# A nanobody against a Bacteroidota HMA domain-containing protein

The surface that the nanobody covered on this HMA domain-containing protein from Bacteroidota spanned a helix, a neighbouring strand face and adjoining loops. The helix offered a tyrosine among polar and acidic side chains, while the strands and loops presented lysine and arginine. All structures and binding effects described here were computed, and none was measured.

Target sequence: MKHQKIKGFKQLFKGTLVMLMVFLSTTSLKAQSKVETIKIVASIYCDHCKQCGSCGSRLENAVYSLKGIKRVDVDEKAKTVNVVYNPKKVTPQQIRRAIAQVGFDADDVKADPTAYTKLDECCKKQ

Starting nanobody sequence: QVQLQESGGGLVQPGGSLRLSCAASGTDFSKNHLGWYRQAPGKERELVASIDPDGDTYYAESVEGRFTISRDNVKNTLYLQMNSLKPEDTAMYYCRDFMTSSWGQGTQVTVSS

Residues are numbered sequentially along each chain, without an antibody numbering scheme. In the starting model, the binder's CDR3 lay along the target helix from E60 to S65, and H33 of CDR1 rested against target Y64 and I69. CDR2 met target K70, R71, V84 and K89, and framework residue L47 also leaned on R71. A script chose the substitutions, each made in the binder on the best design so far.

## CDR1, CDR2 and the surface around target K70

Following D52→K, the binder was predicted to bind less tightly than the starting design. D52 in CDR2 had only grazed target G68 and K89, and with lysine there the complex could no longer be modelled with confidence. A longer, positive side chain near K89 may have been repelled, or may simply have lacked room. The substitution was dropped.

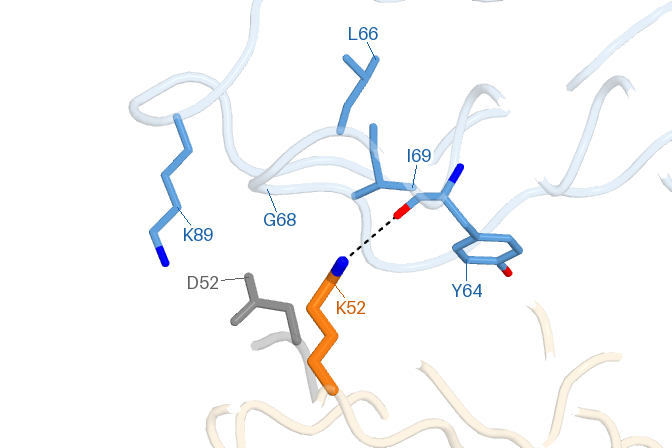
D52→K near target G68, I69 and K89, with the old side chain in gray, the new one in orange and the target's residues in blue. The close-ups each come from a single predicted structure, whose polar contacts are dashed; some don't hold up in repeat predictions, and the text doesn't count them.

The binder bearing Y59→F was expected to stick to the target about as well as the starting design. Neither ring at this CDR2 position made a lasting contact with the target, so the tyrosine hydroxyl seemed to contribute little. Y59 was retained.

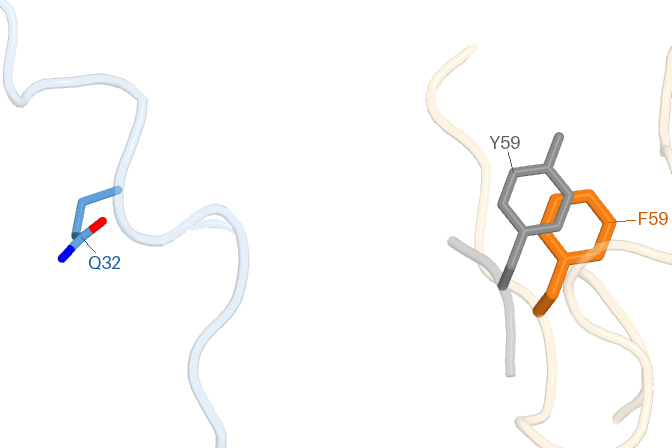
Y59→F, shown with target Q32.

The S50→D variant showed reduced predicted binding. S50 in CDR2 had hydrogen-bonded to the backbone of target K70, and the aspartate design had no reliable placement. Although an acid near a lysine might look attractive, the partner here was the backbone, which probably suited a small neutral hydroxyl better than a charged group that is costly to strip of water. Serine stayed.

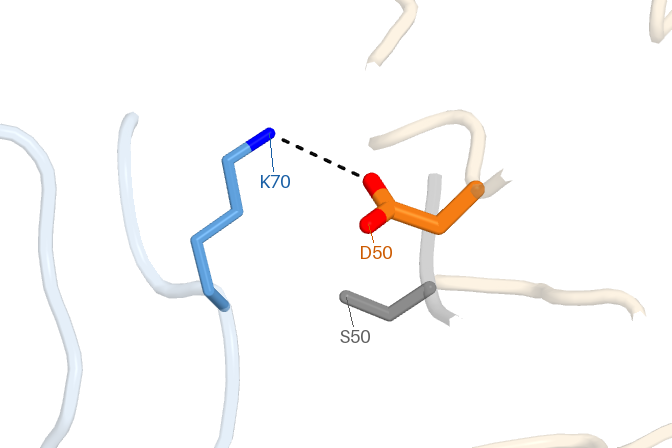
S50→D beside target K70.

H33→V rendered the binder far less potent in the prediction. The histidine ring of CDR1 had lain against target Y64 and I69, whereas the valine design found no dependable pose. Valine is shorter, branches close to the backbone and has no polar atoms in its side chain, so it probably could not reproduce the fit of a flat, polar ring. It was not kept.

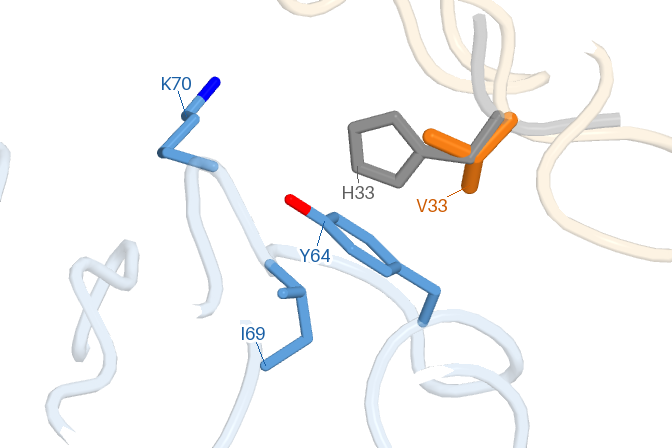
H33→V with target Y64, I69 and K70.

After D52→L + D56→R, the binder was predicted to bind much less tightly. In CDR2, D52 had sat at the edge of target G68 and K89, and D56 had formed salt bridges with target K70 and K89. The variant's position on the target was uncertain. Removing both acids and adding an arginine opposite the lysines plausibly turned attraction into repulsion, though the share of each substitution was unknown. Both were discarded.

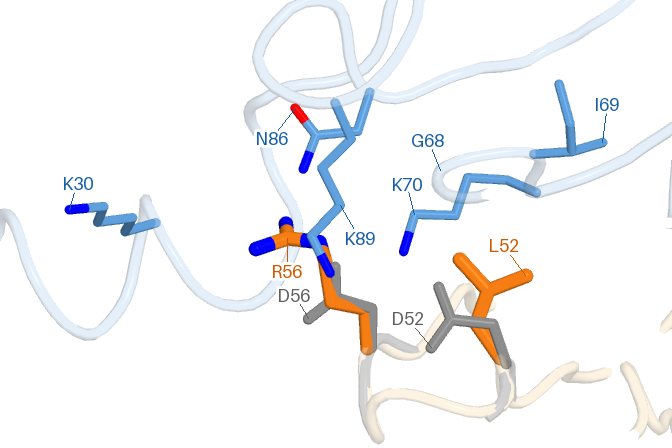
D52→L + D56→R laid onto the earlier design's pose, with target G68, I69, K70 and K89.

## The strand face and the helix

The binder carrying Y58→I + S101→D was computed to stick worse than the starting design. Y58 in CDR2 had covered target K70, R71 and V84, while S101 in CDR3 had hydrogen-bonded to N61 of the target helix. No trustworthy complex emerged for the pair. Isoleucine may have covered the strand face poorly, or aspartate may have been unwelcome near a helix bearing E60. Neither was carried forward.

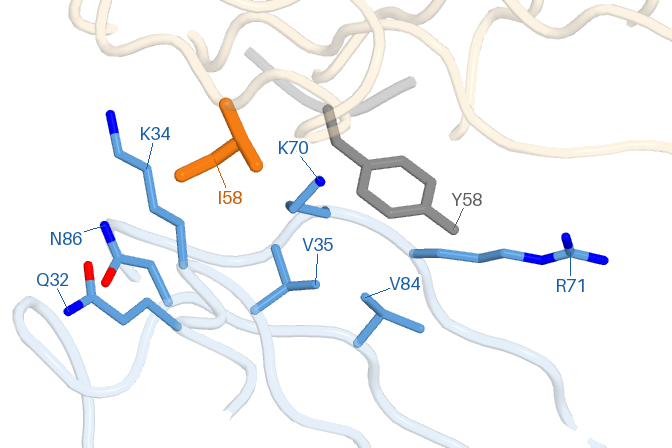
Y58→I against target V35, K70, R71 and V84.

The R96→Y + S101→N variant showed essentially unchanged predicted binding. In CDR3, R96 gave up its salt bridge to target E60, which the tyrosine only brushed. N101 hydrogen-bonded to target S57, where serine had bonded to N61. Either the salt bridge mattered little or the asparagine made up for its loss. The starting sequence remained the best design so far.

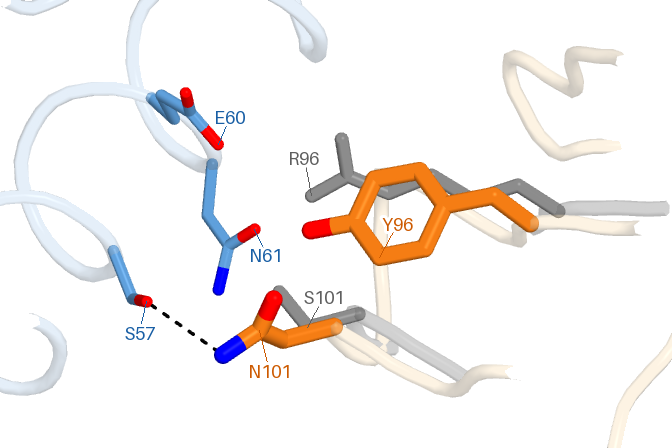
R96→Y + S101→N along target S57, E60 and N61.

Y58→G + M99→L left the binder far less potent, according to the prediction. Y58 had spread across target K70, R71 and V84, and M99 in CDR3 had rested on target S65. The new design could not be placed convincingly. Glycine removed the whole ring and probably loosened the backbone, making it the likelier cause, but a contribution from the branched leucine could not be excluded. The pair was set aside.

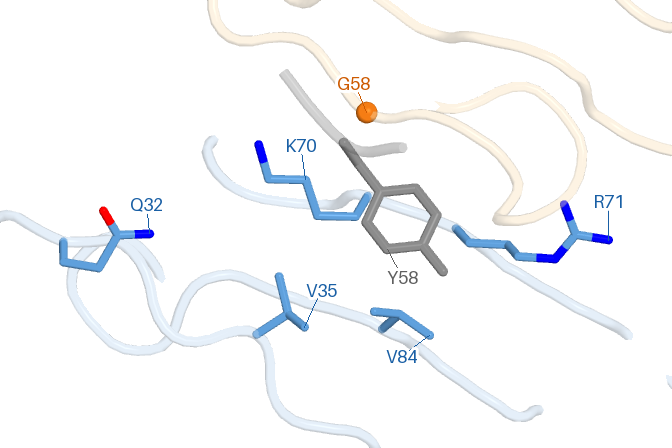
Y58→G opposite target V35, K70, R71 and V84.

Following H33→I + T57→W, predicted binding was much weaker. H33 had contacted target Y64 and I69, while T57 in CDR2 had only skimmed target K70, and the resulting complex was poorly defined. The outcome resembled that of valine at position 33, suggesting that a branched hydrocarbon was a poor stand-in for histidine, although the bulky tryptophan may also have interfered. Neither was adopted.

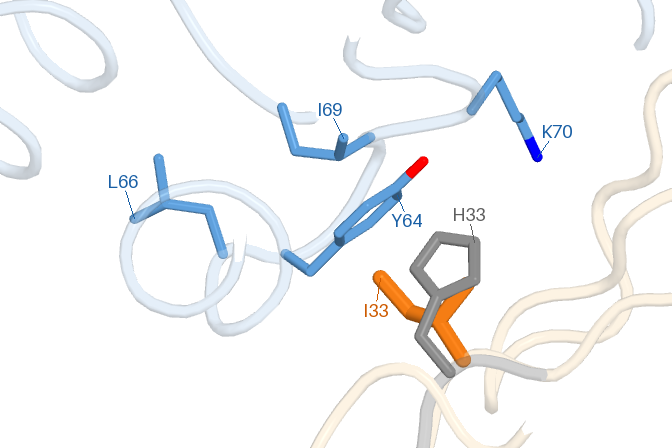
H33→I with target Y64, I69 and K70.

## CDR3 along the helix

The binder bearing S101→A was predicted to stick to the target better than the starting design. The serine's hydrogen bond to target N61 disappeared, and alanine made only a light contact with target S57, so the contacts did not explain the gain. The hydroxyl may have cost more to remove from water than its bond returned. This became the best design so far.

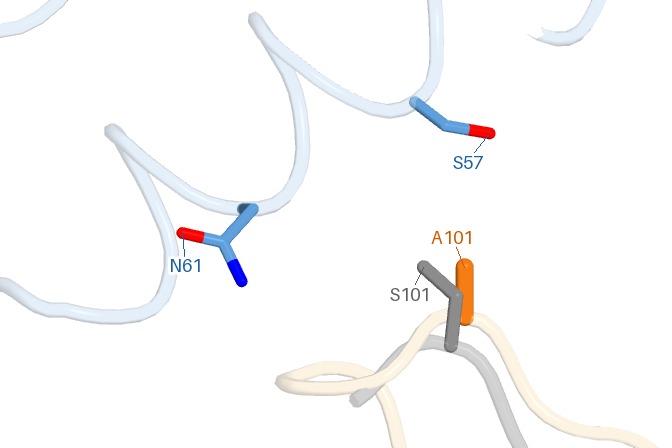
S101→A near target S57 and N61.

The F98→D variant, built on A101, showed greatly improved predicted binding. Phenylalanine had lain against target Y64, and aspartate did the same, with no new salt bridge or hydrogen bond to account for the difference. A shorter, polar side chain may have let CDR3 settle more comfortably against the helix. An aromatic partner for Y64 was evidently not needed here, and D98 was carried forward with A101.

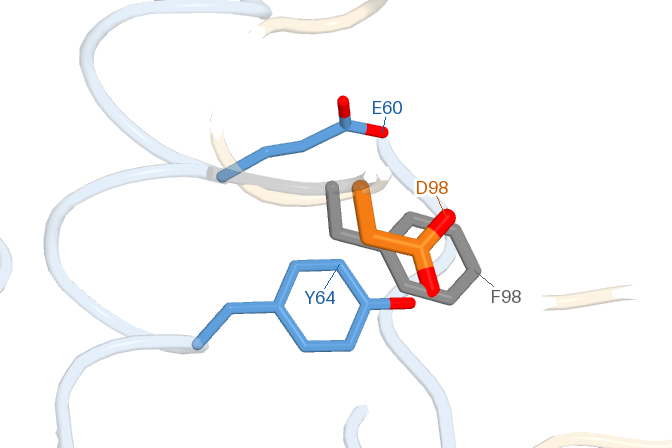
F98→D with target E60 and Y64.

D98→E + A101→W made the binder far less potent in the model than the best design so far. D98 had sat against target Y64 and A101 had just reached target S57, but the variant had no credible bound arrangement. Glutamate kept the charge while adding length, and tryptophan added considerable bulk, so crowding against the helix was a reasonable inference. Either could have been responsible, and both were rejected.

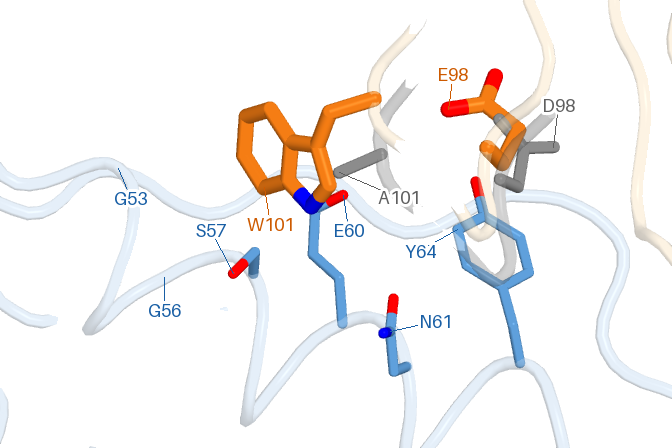
D98→E + A101→W along target S57, E60, N61 and Y64.

With T57→D + M99→Q, the binder was expected to bind more tightly than the best design so far. By this stage, M99 lay against target Y64 and S65 and used its backbone to hydrogen-bond to target N61. Glutamine kept that bond and the Y64 contact, and its amide added hydrogen bonds to the N61 backbone and to S65. Similar in length to methionine but polar at the tip, it seemed well matched to this part of the helix.

In CDR2, D57 lightly touched target K70, as threonine had, and also reached target Q32. Binder Y58 and framework E64 now rested against Q32 as well, and the backbone of binder Y59 hydrogen-bonded to it. With new contacts in both regions, the gain could not be assigned to one substitution. Both joined D98 and A101 in the best design so far.

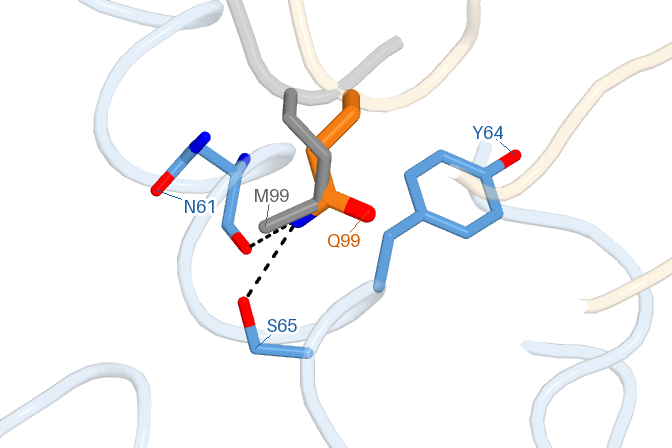
M99→Q with target N61, Y64 and S65.

## The surface from target Q32 to K70

The binder bearing Y58→W + Y59→R was predicted to stick far worse than the best design so far. Y58 had contacted target Q32, V35, K70 and V84, but tryptophan kept only K70. At binder position 59 the backbone hydrogen bond to Q32 vanished, and binder E64 lost Q32 too. Binder D56 regained a salt bridge with target K70, which apparently did not compensate. The larger ring may have fitted poorly, or the arginine may have disturbed the region near Q32. Both tyrosines stayed.

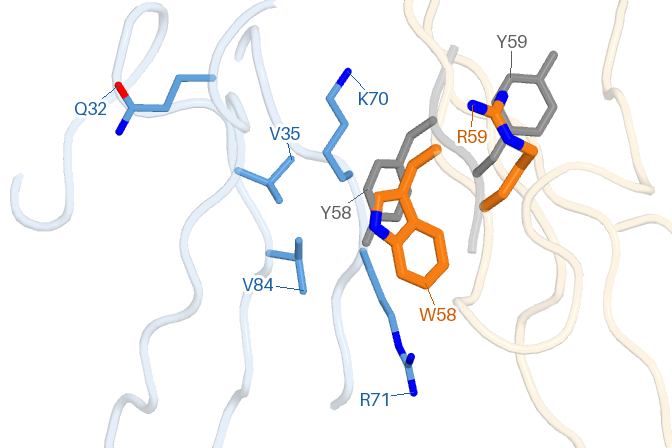
Y58→W + Y59→R with target Q32, V35, K70, R71 and V84.

The H33→K variant showed sharply reduced predicted binding. In the best design so far, H33 lay against target Y64 and K70 and hydrogen-bonded to the backbone of target I69. With lysine, the binding geometry was unresolved. Since valine and this flexible, charged side chain had each fared badly alone, the site seemed to favor the combination of a compact ring and a hydrogen-bonding nitrogen. Histidine was retained.

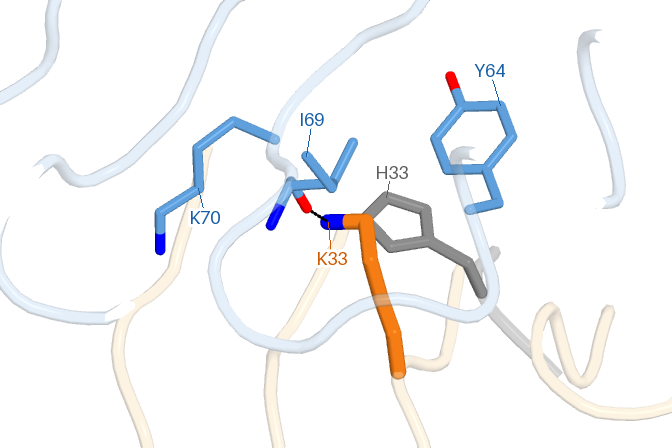
H33→K with target Y64, I69 and K70.

S50→K + D98→M rendered the binder much less potent in the computation. S50 had held the backbone of target K70 and D98 had contacted target Y64, and the variant could not be positioned with any certainty. Like the earlier aspartate, lysine put a larger, charged group in place of the serine. Methionine restored hydrophobic bulk where removing phenylalanine had helped. Either change could explain the loss, and neither was kept.

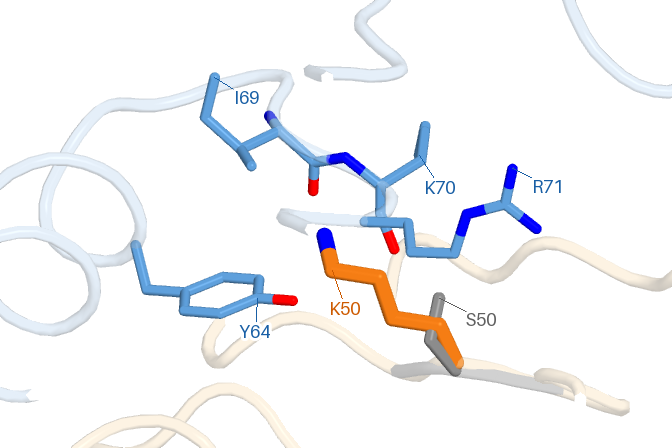
S50→K laid onto the earlier design's pose, with target Y64, I69, K70 and R71.

## What this target wants from a binder

The best design overall carried T57→D + F98→D + M99→Q + S101→A. It was predicted to bind far better than the starting nanobody, and its interface was modelled with confidence.

Final nanobody sequence: QVQLQESGGGLVQPGGSLRLSCAASGTDFSKNHLGWYRQAPGKERELVASIDPDGDDYYAESVEGRFTISRDNVKNTLYLQMNSLKPEDTAMYYCRDDQTASWGQGTQVTVSS

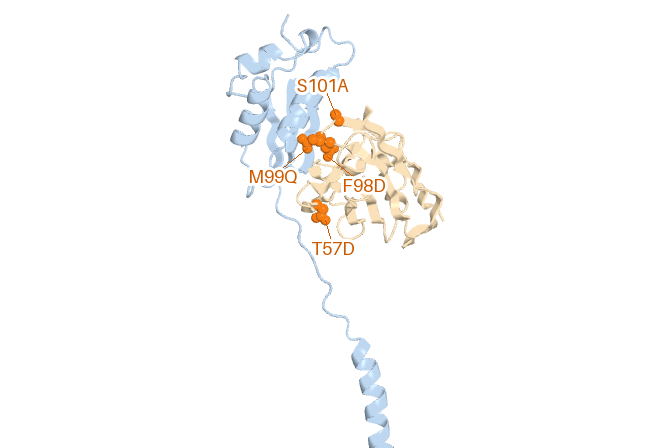
The whole final complex, with the target in pale blue, the binder in pale orange and the side chains that differ from the start as orange spheres.

At the centre of the interface, the predictions favored histidine at binder position 33, against target Y64, K70 and the I69 backbone, and a small serine at 50 to bond with the K70 backbone. They favored tyrosine at 58 across target Q32, V35, K70 and V84, although it was only ever replaced alongside another substitution. Acids suited the lysine-bearing loops: in the final model, binder D54 paired with target K67 and binder D56 with K89. Binder L47 supported the interface at target R71, and binder Y59 and E64 at Q32.

Along the helix, the predictions favored a short aspartate at binder position 98 and a small alanine at 101. Glutamine at 99, introduced together with D57, supplied hydrogen bonds to target N61 and S65. Binder R96 paired with target E60, though that salt bridge was not shown to be essential.

The predictions argued against branched hydrocarbons or lysine at binder position 33, charge at 50, and positive residues in place of the CDR2 acids. Less certainly, because the substitutions came in pairs, they also argued against replacing Y58 or enlarging D98 and A101.